The target is a MoaD/ThiS family protein from Thermoprotei.

Target sequence: MTLIKFYGYYREKIGENSIEVRGAYTLQELLEKLKEELKEKKEILFEDGKLKRNILLAVNDDLVSLDNIAEVYISDKDTVSIMPLPSGG

Starting nanobody, numbered sequentially along the chain: QVQLQESGGGLVQAGGSLRLSCTVSGRTSGVLTMGWFRQAAGKGREFVAAMFLPLGTTYHTDSVKGRFTISKDSAKNTMYLQMNSLKPEDTAVYYCAHVDDVYTEIRPSEVDNWGQGTQVTVSS

This is the structural model for those sequences.
Amino acid sequence: MTLIKFYGYYREKIGENSIEVRGAYTLQELLEKLKEELKEKKEILFEDGKLKRNILLAVNDDLVSLDNIAEVYISDKDTVSIMPLPSGG
Amino acid sequence: QVQLQESGGGLVQAGGSLRLSCTVSGRTSGVLTMGWFRQAAGKGREFVAAMFLPLGTTYHTDSVKGRFTISKDSAKNTMYLQMNSLKPEDTAVYYCAHVDDVYTEIRPSEVDNWGQGTQVTVSS
């Protein structure tokens, strides 16, 4: 299972520190499954079916462009981080 | 468990420079914000500087702005505090700090892991 961790605003609004997701091989597949897991809470992260543009997305410690998610492969040992931009930065 | 080890402290004359290092080991996922605090004798821990690691964005407290610079070497899992134009009031034990969340300025109560501290003494 791939671990998805939430931080800052997203952690607060979702009400969970993390969610585990199964059966995804790309980051795009993972995010589609996350959308299903979140149910009515999906609007916290998604707009018009796509991840909101102001989200910082990382696989382990490496930031990933939202334009490349179909090309990013993930494994059961990876952690995907969903973060807001730091305020005041 | 994240483990933090500071080094580079010592005795230096006013106007001098030191570079502190903080090496990170035992890392788990979610190390997002790291920083430096200092504690002068008889006082509480005071925020000095922080970095949000994913972007390299930094924040420095006003009293050190322009004199101190936080930086990192990702290849060595090491964070630095370059301290220039040191003053006697900079004398303190300096602590490396880790927070598993997104911050700019960090309060001591928000820190998840502390280093052991390294003494910096600035003589006049």
């Amino acid at each position: 299972m791939t671990l998805i961790k939430f931080y800052g605003y997203y952690r607060e609004k979702i009400g969970e520190n993390s969610i585990e997701v199964r059966g995804a091989y790309t980051l795009q597949e993972l995010l589609e499954k996350l959308k299903e897991e979140l149910k009515e809470k999906k609007e916290i992260l998604f707009e018009d079916g796509k991840l909101k543009r102001n989200i910082l997305l990382a696989v382990n410690d490496d930031l990933v462009s939202l334009d490349n998610i179909a090309e990013v492969y993930i494994s059961d040992k990876d952690t995907v981080s969903i973060m807001p931009l730091p305020s005041g930065g | 468990q994240v483990q933090l080890q500071e080094s580079g402290g010592g005795l230096v004359q006013a106007g001098g420079s030191l570079r502190l290092s903080c090496t990170v080991s035992g890392r788990t996922s979610g190390v997002l914000t790291m920083g430096w605090f200092r504690q002068a004798a008889g006082k509480g821990r005071e925020f000095v500087a922080a970095m949000f690691l994913p972007l390299g964005t930094t924040y420095h407290t006003d009293s050190v702005k322009g004199r101190f610079t936080i930086s990192k070497d990702s290849a060595k899992n090491t964070m630095y505090l370059q301290m220039n134009s040191l003053k006697p009031e900079d004398t303190a034990v300096y602590y490396c700090a880790h927070v598993d969340d997104v911050y700019t300025e960090i309060r001591p109560s928000e820190v998840d892991n502390w280093g052991q501290g390294t003494q910096v003494t600035v003589s006049s």

Every structure and every effect on binding described here is computed, not measured.

## Step 1: D101→I

D101→I, in the binder's CDR3, is predicted to impair binding severely. The aspartate forms a salt bridge with target R11 and a hydrogen bond to the backbone of target G8. Isoleucine can make neither, and the variant cannot be placed reliably on the target. The starting design remains the incumbent, the best so far and the base for the next mutation.

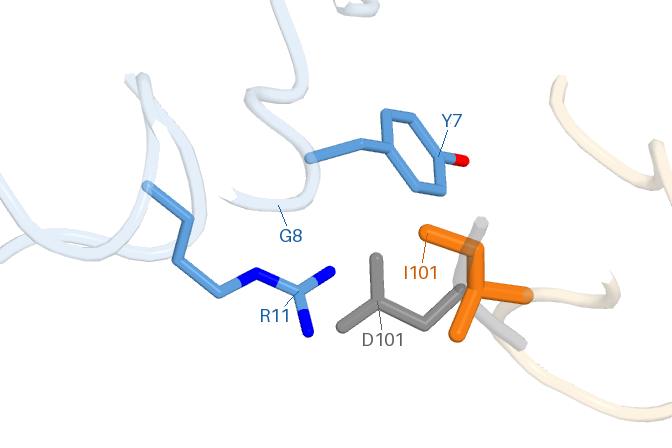
D101→I beside target Y7, G8 and R11, with the old side chain gray, the new one orange and target residues blue. Each close-up shows one of several predicted models, with close polar atoms joined by dashes; only those that persist from model to model count as bonds in the text.

## Step 2: D100→W

Once D100→W is introduced in CDR3, the predicted interaction weakens. D100 pairs with target K5, and a bulky, neutral tryptophan cannot replace that salt bridge. Its own position is uncertain, so either lost charge or added size could be responsible.

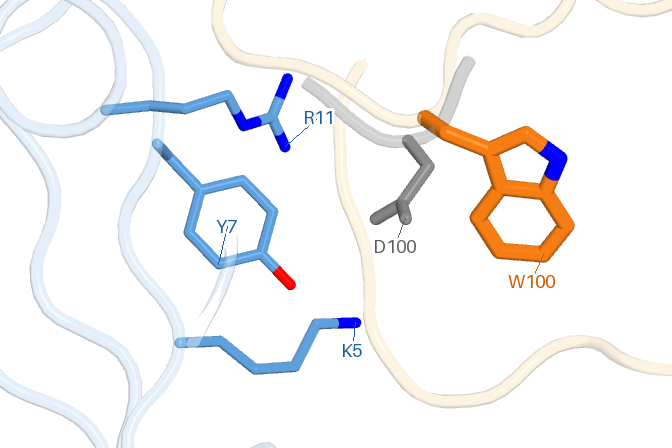
D100→W beside target K5, Y7 and R11.

## Step 3: D101→Q

The binder with D101→Q is a far weaker predicted hit than the incumbent. Glutamine can still form hydrogen bonds, yet no dependable complex emerges. This suggests that polarity is not enough beside target G8 and R11, and that aspartate's charge or short reach matters.

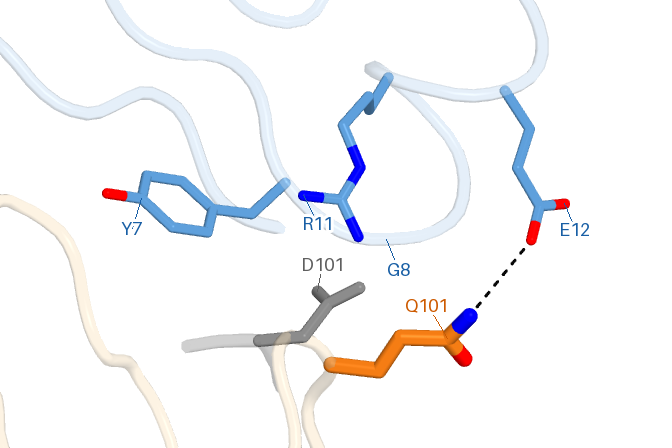
D101→Q beside target Y7, G8, R11 and E12.

## Step 4: V102→Y

The computed outcome for V102→Y, against the incumbent, is a large loss. This CDR3 valine rests against target M83, P84 and P86. A tyrosine ring may be too big for that nonpolar spot, though its placement is too uncertain to show a clash.

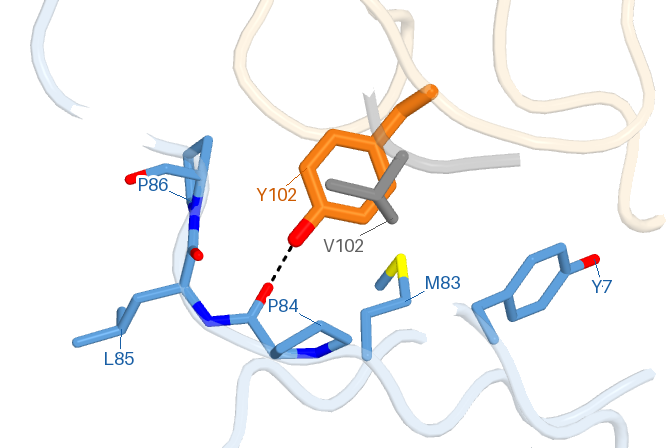
V102→Y among target Y7, M83, P84, L85 and P86.

## Step 5: F52→I

F52→I, in CDR2, yields a binder expected to grip the target less firmly. The phenylalanine covers target L56, M83 and P86, while the variant finds no clear binding arrangement. Both side chains are hydrophobic, so the ring's broad face is plausibly what is missed.

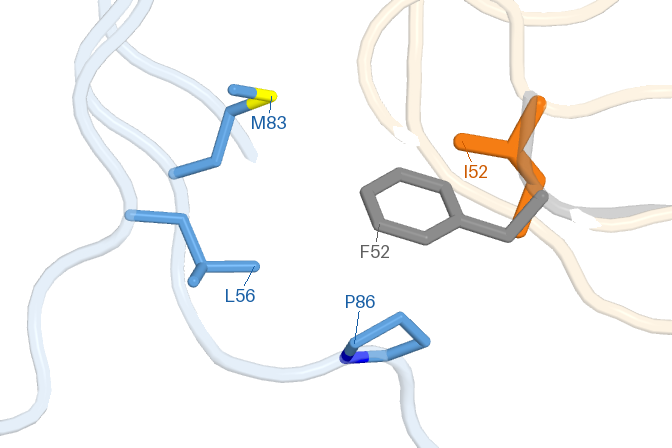
F52→I beside target L56, M83 and P86.

## Step 6: T57→M

T57→M, in CDR2, is predicted to improve binding. Threonine touches target G89, whereas methionine lies against target P86. A proline ring offers more nonpolar surface than a glycine, which may explain the gain. This variant becomes the incumbent.

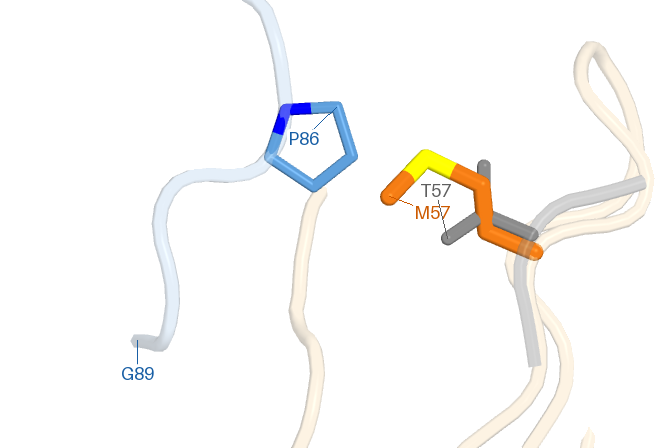
T57→M with target P86 and G89.

## Step 7: F52→W and P54→L

Once F52→W and P54→L enter CDR2, the modelled interaction weakens. Position 52 keeps target L56 and P86, position 54 keeps target L63, and both now reach target M83.

Other binder residues shift too. V31 gains target M83, D101 settles against target R11, V102 trades target P86 for Y7, and L32 leaves target Y7 and M83. The losses may outweigh the gains, but the contacts alone do not settle it. The incumbent stays.

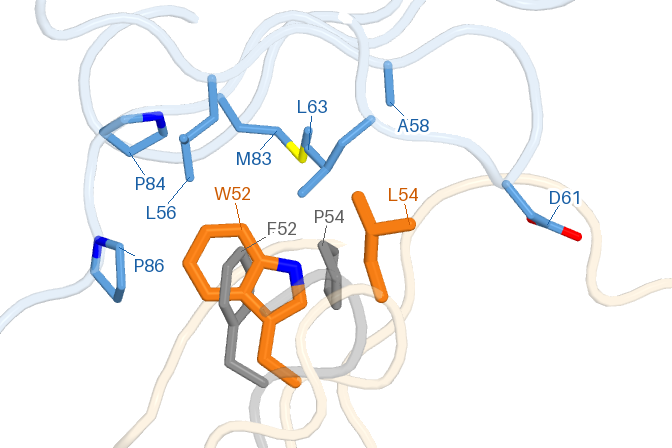
F52→W and P54→L among target L56, D61, L63, M83 and P86.

## Step 8: F52→W and V102→L

The binder with F52→W and V102→L is a far weaker predicted hit than the incumbent. Beforehand, F52 meets target L56 and P86, and V102 meets target M83, P84 and P86. Afterwards, no arrangement is trustworthy. Crowding at position 102 would agree with step 4, but neither mutation is tested alone.

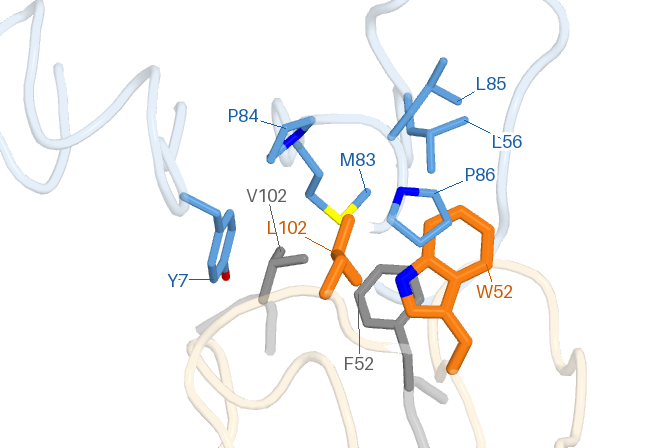
F52→W and V102→L among target Y7, L56, M83, P84 and P86.

## Step 9: G30→Y, F52→W, P54→L and Y103→K

The computed outcome for G30→Y, F52→W, P54→L and Y103→K together is a gain. In CDR1, G30 only grazes the target, while Y30 leans on target D61 and makes a backbone hydrogen bond to it. W52 adds target M83, and L54 adds target D61 and M83. Binder V31 takes over target Y7 and M83 from binder L32 and also reaches target S81, while binder L55 loses target L56. Position 103 has no stable contact before or after.

This variant differs from that of step 7 only by G30→Y and Y103→K, so that pair turns a loss into a gain. The contacts point to Y30 without isolating it. All four mutations join M57 in the new incumbent.

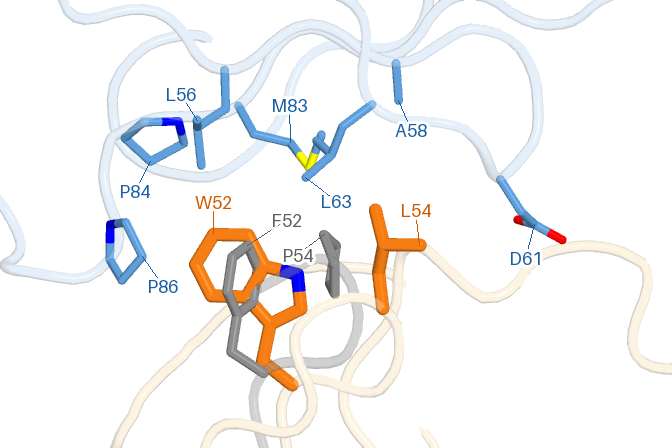
F52→W and P54→L beside target L56, D61, L63, M83 and P86.

## Step 10: W52→Y, L54→N, L55→W and D101→V

W52→Y, L54→N, L55→W and D101→V are predicted to impair binding severely. The three original CDR2 residues cover a largely nonpolar patch that includes target L56, L63, M83 and P86, and their replacements cannot be located with confidence. Losing D101's bridge to target R11 might be enough by itself, so this step says little about CDR2.

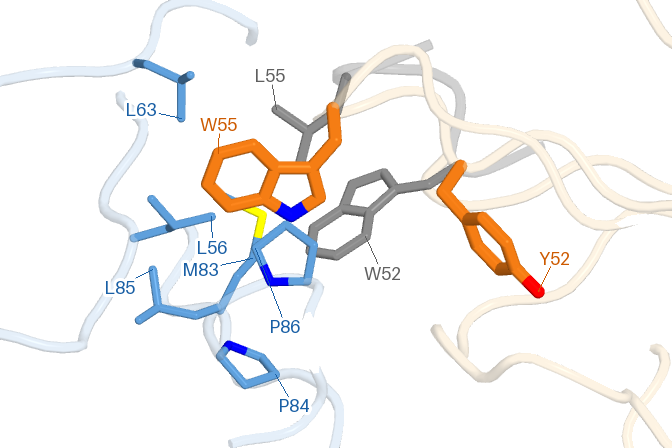
L55→W and W52→Y, laid onto the earlier design's pose, near target L56, L63, M83 and P86.

## Step 11: M57→Y and R107→G

M57→Y with R107→G yields a binder expected to grip the target more firmly. Y57 keeps the contact with target P86, and aromatic rings often stack well on proline. Binder W52 gains target P84 and L85, binder L55 regains target L56, and binder W52 and L54 both leave target M83.

Position 107, in CDR3, has no lasting contact in either form, though it could act through loop shape or charge. The credit cannot be divided, and both mutations pass into the incumbent.

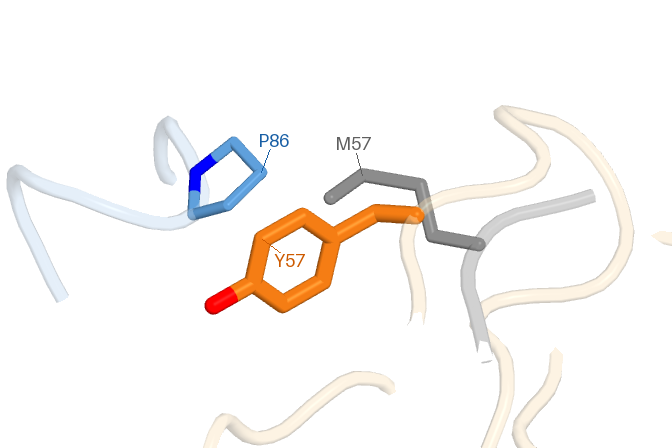
M57→Y beside target P86.

## Step 12: D100→T and K103→L

Once D100→T and K103→L are introduced, the predicted interaction weakens. In the incumbent, D100 forms a salt bridge with target K5 and a backbone hydrogen bond to target R11, and K103 now pairs with target E12. T100 merely brushes target Y7, as L103 does target G8. Removing two charge pairs is the likely cost.

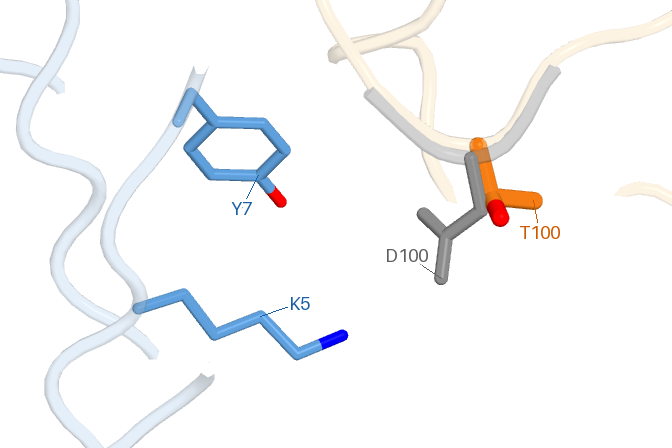
D100→T beside target K5 and Y7.

## Step 13: V31→G

The binder with V31→G is a far weaker predicted hit than the incumbent. This CDR1 valine sits against target Y7, S81 and M83, which glycine leaves almost untouched. Y30 also loses its hydrogen bond to target D61, W52 its contact with target P84, and K103 its bridge to target E12.

New contacts from binder L54 to target M83 and binder V102 to target P84 do not compensate. One small side chain appears to help seat all three loops.

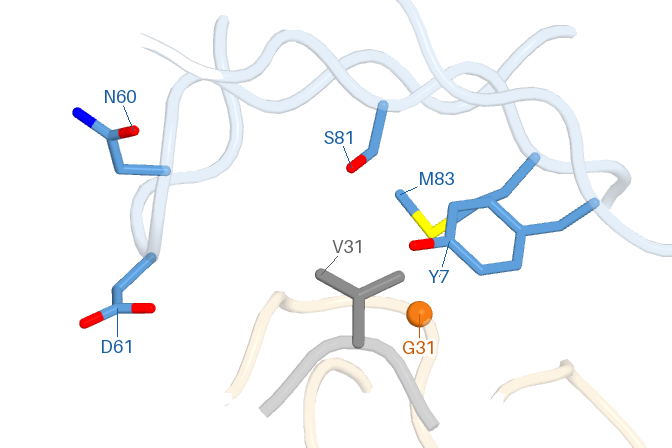
V31→G among target Y7, N60, D61, S81 and M83.

## Step 14: Y30→G, W52→F, K103→Y and T104→P

The computed outcome for Y30→G, W52→F, K103→Y and T104→P is a large loss. The first three restore starting residues at positions that now engage target D61, P84 to P86, and E12, respectively. The fourth puts a rigid proline where threonine meets target P86. With no well-defined complex, the damage cannot be traced to any one of them.

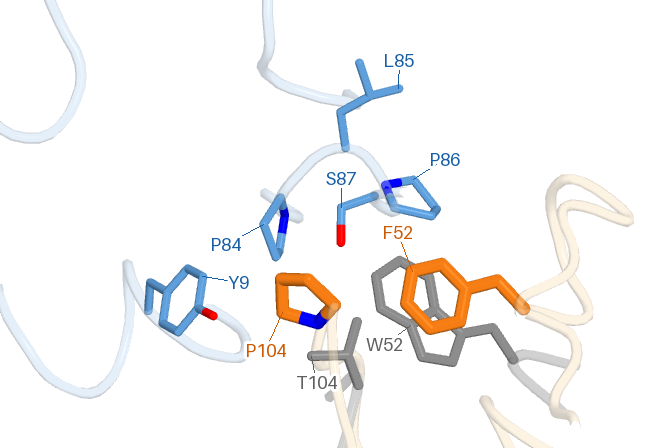
W52→F and T104→P near target Y9, P84, L85, P86 and S87.

## Step 15: W52→Y and L54→V

W52→Y with L54→V yields a binder expected to grip the target much less firmly. W52 spans target P84, L85 and P86, and L54 reaches target D61 and L63. Both replacements are smaller and may fall short of these surfaces, although their positions are unresolved.

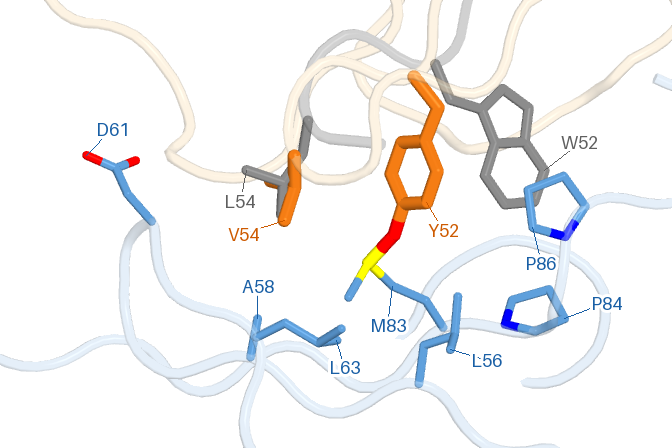
W52→Y and L54→V among target L56, D61, L63, P84 and P86.

## Step 16: S29→R, L55→I, D101→Y and T104→W

S29→R, L55→I, D101→Y and T104→W are predicted to impair binding severely. In the incumbent, S29 skims target D61, L55 lies on target L56, L63 and P86, and T104 shares that proline. The variant has no reliable placement. The loss of D101's bonds to target G8 and R11 is the leading suspect, but the other mutations may contribute.

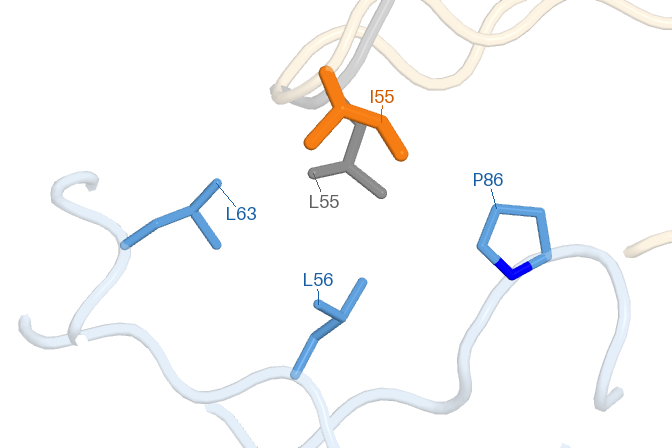
L55→I, laid onto the earlier design's pose, beside target L56, L63 and P86.

## Step 17: D101→G

Once D101→G is introduced, the modelled interaction weakens sharply. Glycine has no side chain to offer target G8 or R11, and the complex becomes uncertain. Since glycine adds no bulk, the missing carboxylate is the simplest explanation for all the replacements tried here.

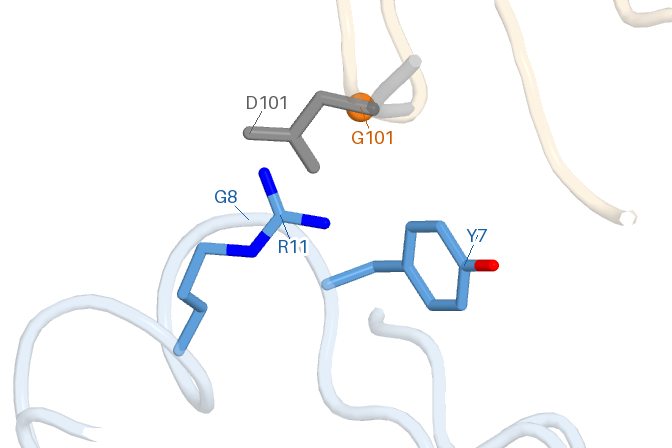
D101→G beside target Y7, G8 and R11.

## What the predictions favor

The best design is the incumbent from step 11, predicted to bind far better than the start and with a confidently modelled interface. It carries G30→Y, F52→W, P54→L, T57→Y (by way of methionine), Y103→K and R107→G.

Final sequence: QVQLQESGGGLVQAGGSLRLSCTVSGRTSYVLTMGWFRQAAGKGREFVAAMWLLLGYTYHTDSVKGRFTISKDSAKNTMYLQMNSLKPEDTAVYYCAHVDDVKTEIGPSEVDNWGQGTQVTVSS

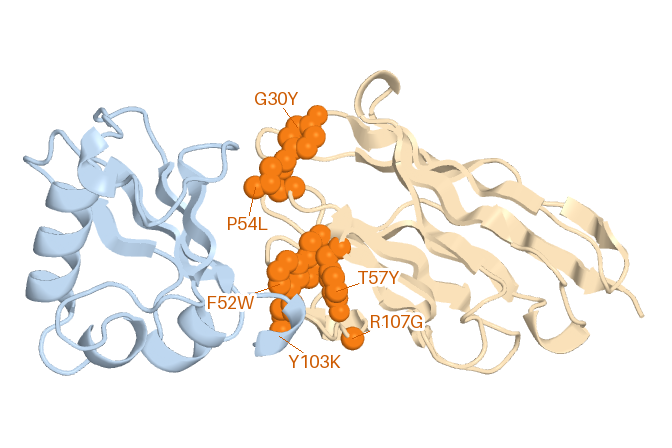
The whole final complex, with the target pale blue, the binder pale orange and the side chains that differ from the start as orange spheres.

The predictions favor matched charges in CDR3: aspartate at 101 for target R11 and the G8 backbone, aspartate at 100 for target K5 and, less certainly, lysine at 103 for target E12. They also favor compact valines at binder positions 31 and 102, over target Y7 and M83.

In CDR2, the favored combination sets aromatic W52 along target P84 to P86 and Y57 on P86, which binder T104 also touches. Leucines at 54 and 55 cover the area around target L63, and binder Y30 meets target D61. Most of these choices are supported only in combination.

The changes to avoid are replacing either aspartate, stripping the side chain from position 31, enlarging position 102 and shrinking position 52, alone or together with 54.